Mutating a minibinder against archaeal translation initiation factor 6

The binder covered a patch of loops and short helices on translation initiation factor 6 from a Nitrososphaeria archaeon. Leucine, methionine and aromatic side chains ran through this surface, with polar and charged groups around them. The 81-residue binder lay across it on helices 1 and 3.

Target: MLSCGVRKIPANKLSESNVQLIDILGTPHIGLFATVNDEYILISQLVSANKIRILEEFLGVTAITTSVSGTHLIGPMVAMNSNGILLPSTTLDEEVDIIKKSVSDMNVDVLDCKLTALGNLIAANNRGAIASPEFGSAEIRKISDVLGVEVFKMTIASRSYVGSICLVTDRGGLIHVDASDEDLKRVEEVCHVSVVRSTVNDGMKYIRSGVLANSKGVLIGARTNGPELMTISRGLGL

Starting binder: MRRRRSSSSEDSAKILADAIERYMQLVEKLKDSGESSSEKAAKIEQATKFIKSLLEKSGFKSDIEVFILRNIFDSFVEDLR

All structures and outcomes here were computed, with each model scored at its interface, and none was measured. Each variant was built on, and compared with, the best design so far, called the working design. Mutations always refer to the binder.

The first variant, S12E, I20V and E21I in helix 1, ranked higher than the start. Glu21 had hydrogen-bonded to the target's His29 and formed a salt bridge with Arg223. Ile21 gave up both and lay against His29, Leu32, Met204 and Tyr206, largely nonpolar surroundings that plausibly suited it. The smaller Val20 kept the target's Leu32 but lost Leu73, and position 12 made no lasting contact. No single mutation could be credited, and all three entered the working design.

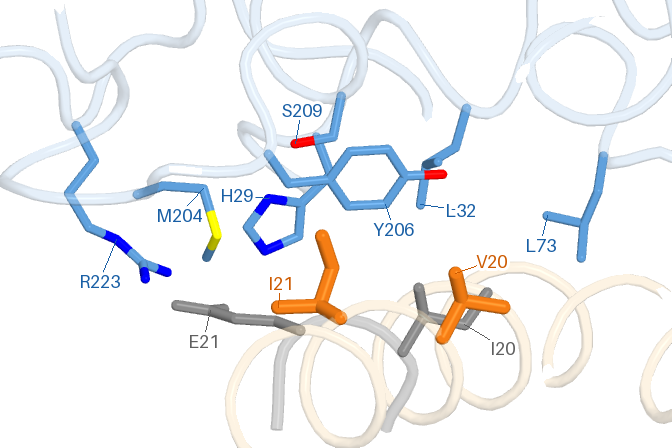
E21I and I20V near the target's His29, Leu32 and Met204, with old side chains gray, new ones orange and target residues blue. These views use one predicted model apiece and draw its polar contacts as dashes; only those that persist from model to model count as bonds in the text.

E10S in helix 1, with I68Y and I72L in helix 3, was predicted to bind more weakly. Ser10 only grazed the target's Leu25, on which Glu10 had rested, and Tyr68 lost Ser69. Ile72 had fitted against the target's Leu73, Pro76 and Met77, whereas Leu72 kept only Pro76, suggesting that the position of the branch mattered.

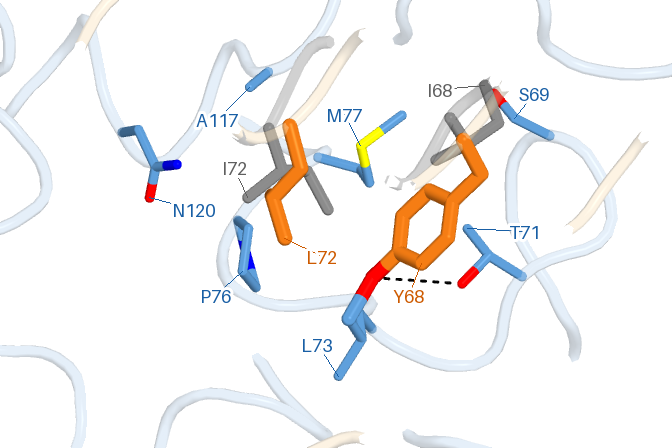
I68Y and I72L beside the target's Thr71, Leu73, Pro76 and Met77.

R5G, K31E and F76Y together were inferior by the score. Position 5, in the N-terminal loop, had no stable contact. In helix 3, Tyr76 kept the phenylalanine's contacts with the target's Asn120, Tyr161 and Tyr206, and added Ser164 and a hydrogen bond to Asn120. Glu31 in helix 1 still touched the target's Arg159, but the binder's Asp32 lost its salt bridge to that arginine. The contacts gave no clear cause.

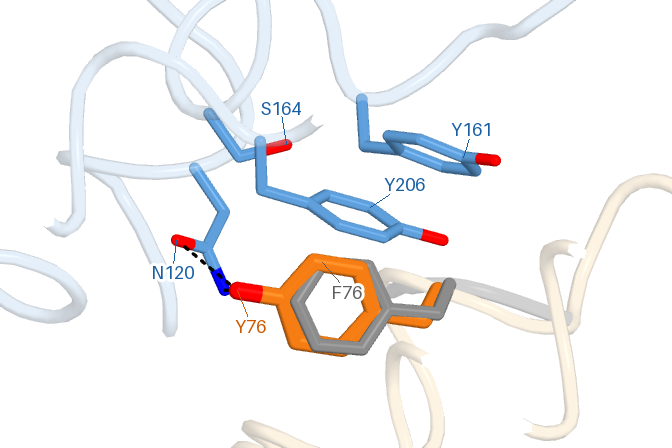
F76Y among the target's Asn120, Tyr161, Ser164 and Tyr206.

M24Q in helix 1 and I64R in helix 3 were predicted to be beneficial as a pair. Met24 had lain against the target's Tyr161 and Tyr206, while Gln24 kept Tyr206 and hydrogen-bonded to Ser209. Ile64 had hardly reached the target's Ser69, but the longer Arg64 hydrogen-bonded to the backbone of Ser69 and Thr90. Either new polar contact may have helped, and both mutations were carried forward.

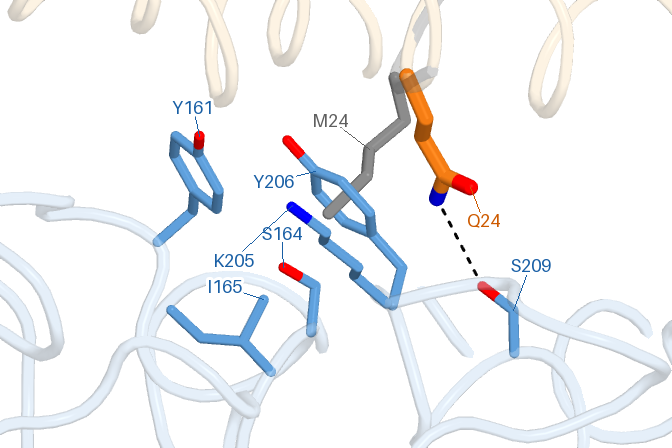
M24Q near the target's Tyr161, Tyr206 and Ser209.

The variant with A17N, E65K and E78H ranked lower. Ala17 in helix 1 had nestled against the target's Thr27, His29 and Phe33. Asn17 instead met Leu32 and hydrogen-bonded to His72, and the binder's Ala13 lost Leu25 and Phe33, as though the helix had shifted. In helix 3, position 65 stayed marginal and His78 gained a hydrogen bond to the target's Glu134.

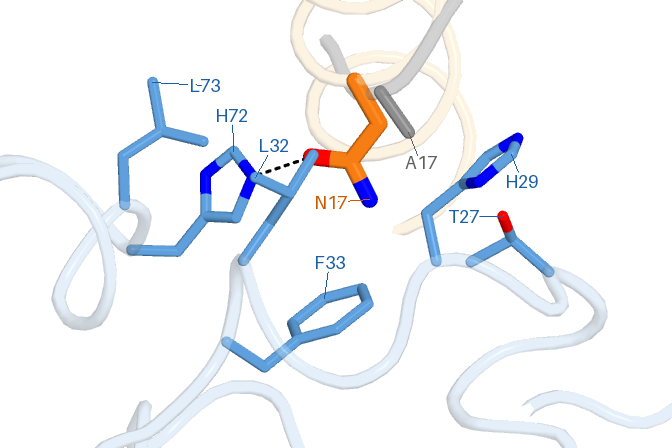
A17N amid the target's Thr27, His29, Leu32, Phe33 and His72.

V20E with N71H was expected to be a much weaker binder, and no reliable bound arrangement emerged. Val20 had rested on the target's Leu32, and Asn71 in helix 3 had hydrogen-bonded to Thr116. Burying a carboxylate against leucine is costly, which made Glu20 the likelier cause, though His71 could not be cleared.

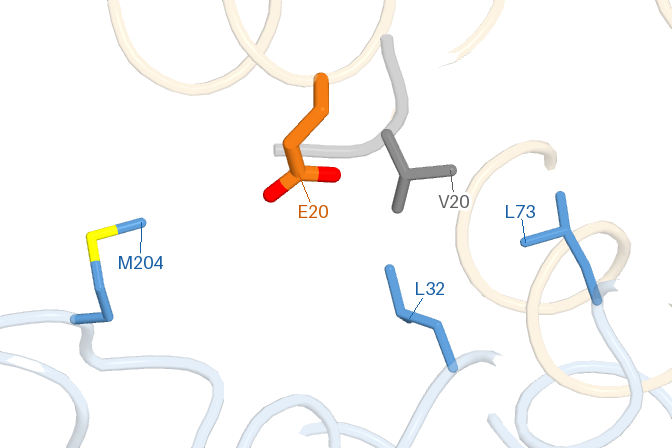
V20E, overlaid on the earlier design's pose, near the target's Leu32, Leu73 and Met204.

E28K and K31R, late in helix 1, ranked far lower, and the complex could not be modelled with confidence. Glu28 had formed salt bridges with the target's Arg159 and Lys205 and hydrogen bonds with His176 and Tyr206, despite the nearby Asp178. A lysine there would probably be repelled by the basic pair. Lys31 had hydrogen-bonded to the backbone of the target's Ser158, and its replacement at least kept the charge.

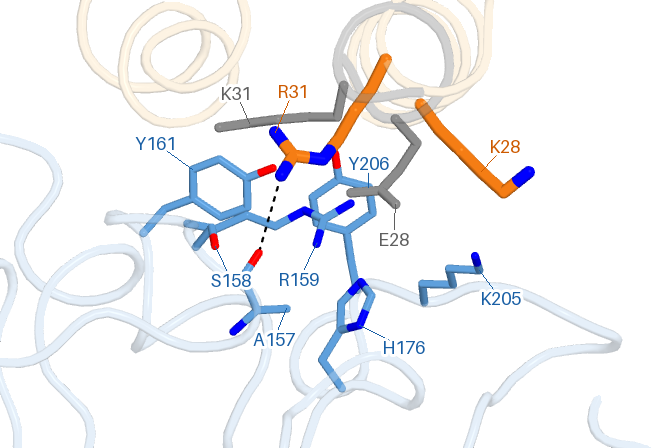
E28K and K31R by the target's Ser158, Arg159, His176, Lys205 and Tyr206.

Pairing R4D with E28M was predicted to be deleterious. Loop position 4 had no regular partner before or after. Met28 merely leaned on the target's Lys205, without the glutamate's salt bridges and hydrogen bonds. Removing the charge thus appeared costly, though less so than reversing it.

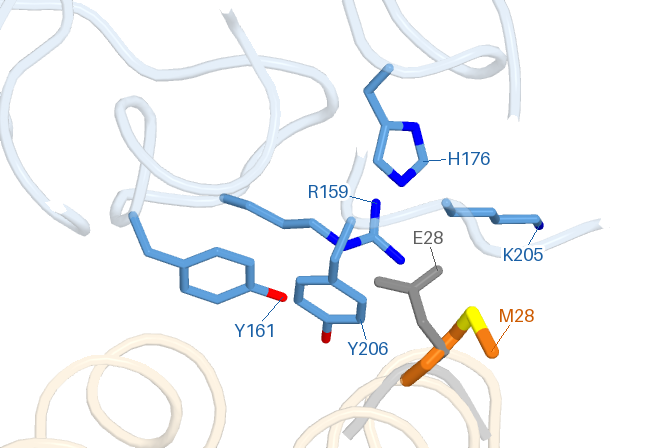
E28M facing the target's Arg159, His176, Lys205 and Tyr206.

R64K and N71I, both in helix 3, came out roughly neutral and were not kept. Lys64 touched the target's Gly70 in place of the arginine's backbone hydrogen bonds, and Ile71 replaced the hydrogen bond to Thr116 with simple packing. Unless the two effects cancelled, these hydrogen bonds were dispensable.

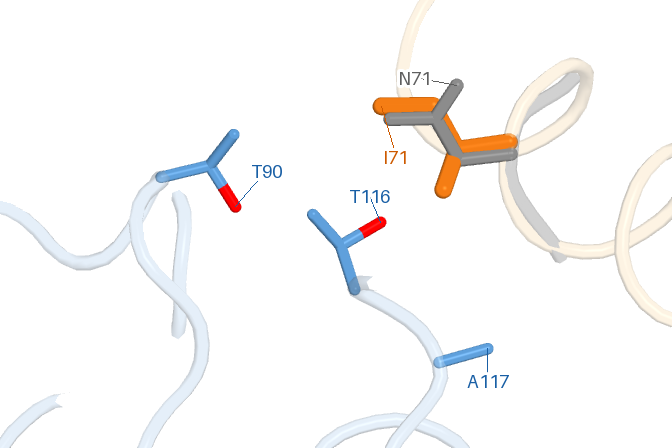
N71I next to the target's Thr90, Thr116 and Ala117.

With R4S and I21S, the design was expected to be a weaker binder. Position 4 again made no lasting contact. Ile21 had spanned the target's His29 and Met204, but the short, polar serine reached only His29, so lost nonpolar packing was the likely explanation.

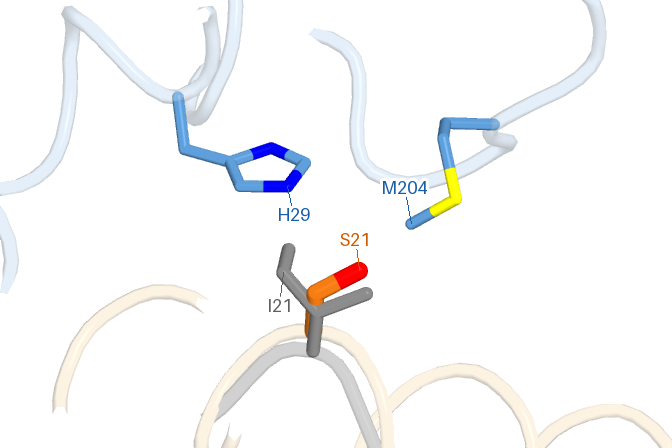
I21S by the target's His29 and Met204.

E10D and L16V, early in helix 1, were inferior by the score. The shorter Asp10 only brushed the target's Leu25 and Leu46. Val16 made better contact with Leu73 than Leu16 had, but the binder's Lys14 lost Gly26 and its Ala17 lost Thr27 and His29. This end of the helix may have been seated less well.

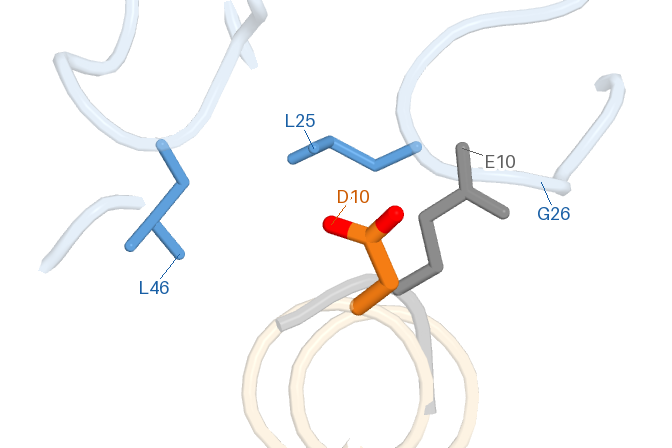
E10D near the target's Leu25, Gly26 and Leu46.

R4F with A13M left the ranking about unchanged, and the working design stayed. Phe4 found no steady partner. In helix 1, Met13 kept the alanine's contacts with the target's Leu25 and Phe33 and extended to Leu46 and His72. There was apparently room for a longer side chain, but the added contacts brought no net gain.

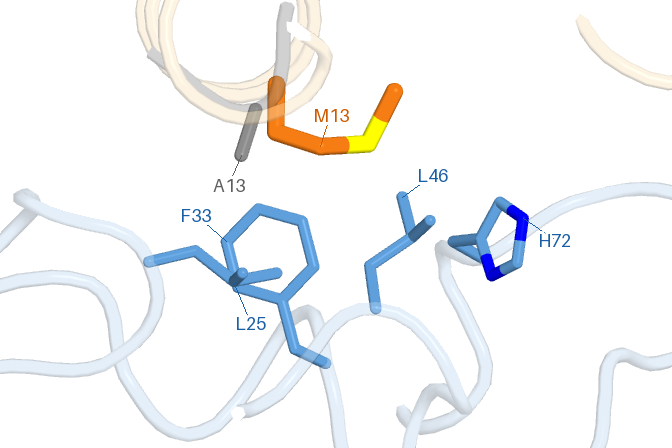
A13M among the target's Leu25, Phe33, Leu46 and His72.

A17Y and Q25F in helix 1 were predicted to bind far more weakly. Tyr17 touched the target's Thr27, His29 and Phe33, as alanine had, and Phe25 touched Met204, as glutamine had. Only the contact of the binder's Lys14 with Gly26 disappeared, too little to explain the drop. Crowding by a large ring in an alanine's place was one possibility.

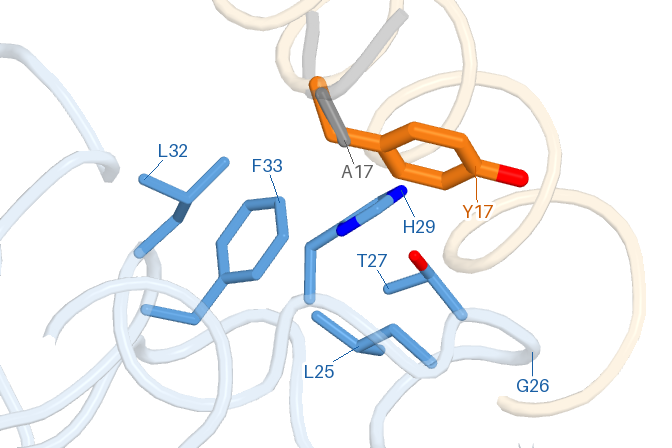
A17Y against the target's Thr27, His29 and Phe33.

The combination of I21F, R64I and E65D ranked lower. Phe21 kept the target's His29 and Met204, although the binder's Gln25 lost Met204. Returning to Ile64 removed the backbone hydrogen bonds, and Asp65 remained peripheral. Since the Lys64 variant had lost those bonds without penalty, the cause might have been the shorter, uncharged side chain at 64 or the bulkier ring at 21.

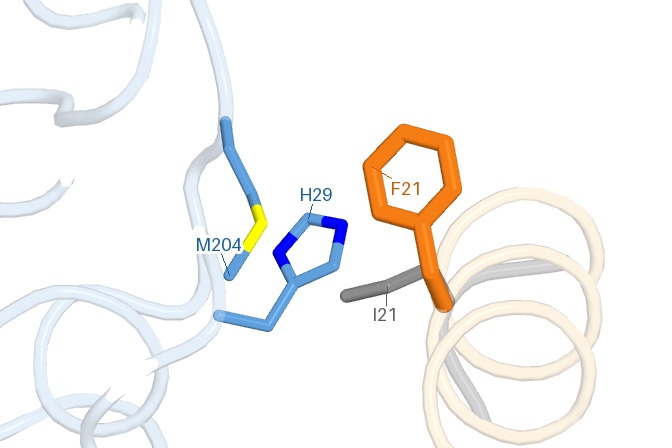
I21F beside the target's His29 and Met204.

L16V, K31I and I72L were predicted to be deleterious together. Val16 again met the target's Leu73. Ile31 stayed on Arg159 but could not make the lysine's hydrogen bond to the Ser158 backbone, and the binder's Glu28 lost its salt bridge to Lys205. Leu72 once more let go of the target's Leu73 and Met77, strengthening the case for isoleucine without isolating it.

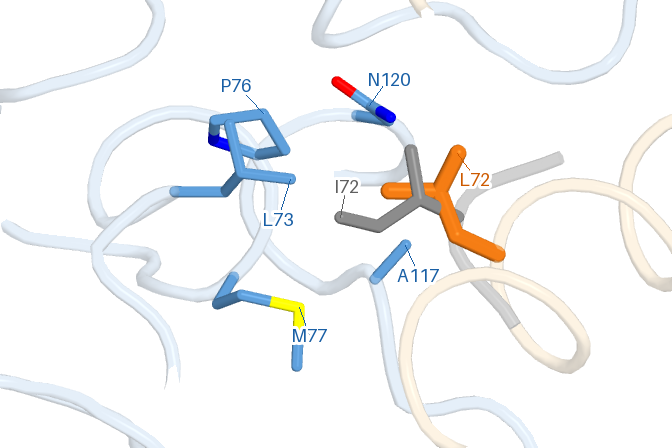
I72L by the target's Leu73, Pro76 and Met77.

E10D with A17K was far inferior by the score and yielded no trustworthy pose. Glu10 had rested on the target's Leu25, but shortening it had previously accompanied a milder loss. That pointed to Lys17, long and charged where alanine had sat close to the target's Thr27, His29 and Phe33. Every larger residue tried at 17 had now been part of a lower-ranked variant.

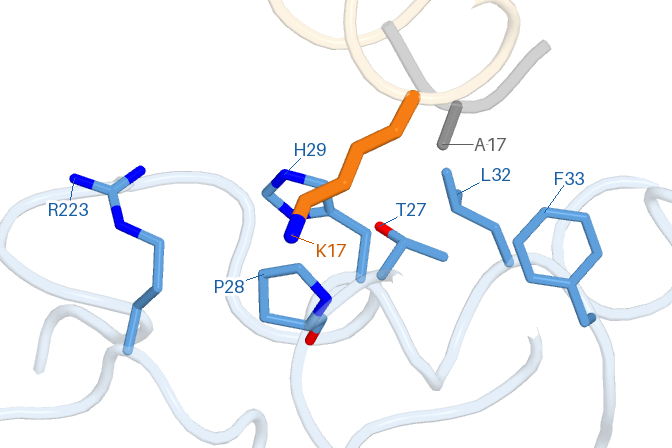
A17K, overlaid on the earlier design's pose, near the target's Thr27, His29 and Phe33.

N71D and E78R in helix 3 were predicted to bind more tightly. Asp71 preserved the asparagine's hydrogen bond to the target's Thr116. Glu78 had lain against the target's Glu134, acid beside acid, and Arg78 turned that contact into a salt bridge. This was the likelier source of the gain, although the two were not separated. Both joined the working design.

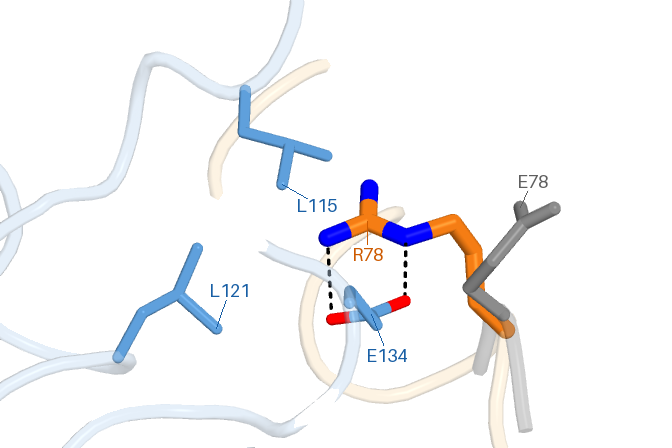
E78R near the target's Leu115, Leu121 and Glu134.

That design was the best overall. It carried S12E, I20V, E21I, M24Q, I64R, N71D and E78R, ranked far above the start and had a confidently predicted interface.

Final binder: MRRRRSSSSEDEAKILADAVIRYQQLVEKLKDSGESSSEKAAKIEQATKFIKSLLEKSGFKSDREVFILRDIFDSFVRDLR

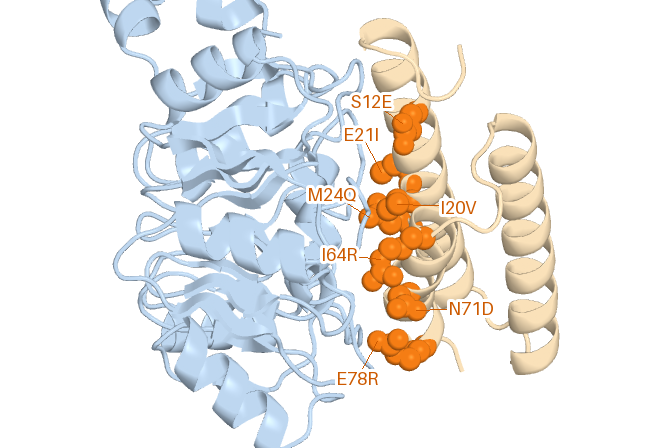
The final complex, with the target pale blue, the binder pale orange and side chains that differ from the start as orange spheres.

The predictions favored a close nonpolar fit flanked by matched charges, though most mutations were tested only in groups. On helix 1, that meant a small Ala17 against the target's His29 and Phe33, Val20 on Leu32 and Leu73, and Ile21 across His29 and Met204. On helix 3, it meant Ile68 and Ile72 over the target's Met77 and its neighbors, and Phe76 against Tyr161 and Tyr206. Among polar positions, the models favored Glu28 facing the target's Arg159 and Lys205, Arg78 facing Glu134, Gln24 reaching Ser209, Lys31 by Ser158, and arginine or lysine at 64. Positions 13 and 71 looked more tolerant. The predictions argued against enlarging residue 17, putting a charge at 20, shrinking 21 or 10, swapping Ile72 for leucine, and removing or reversing the negative charge at 28.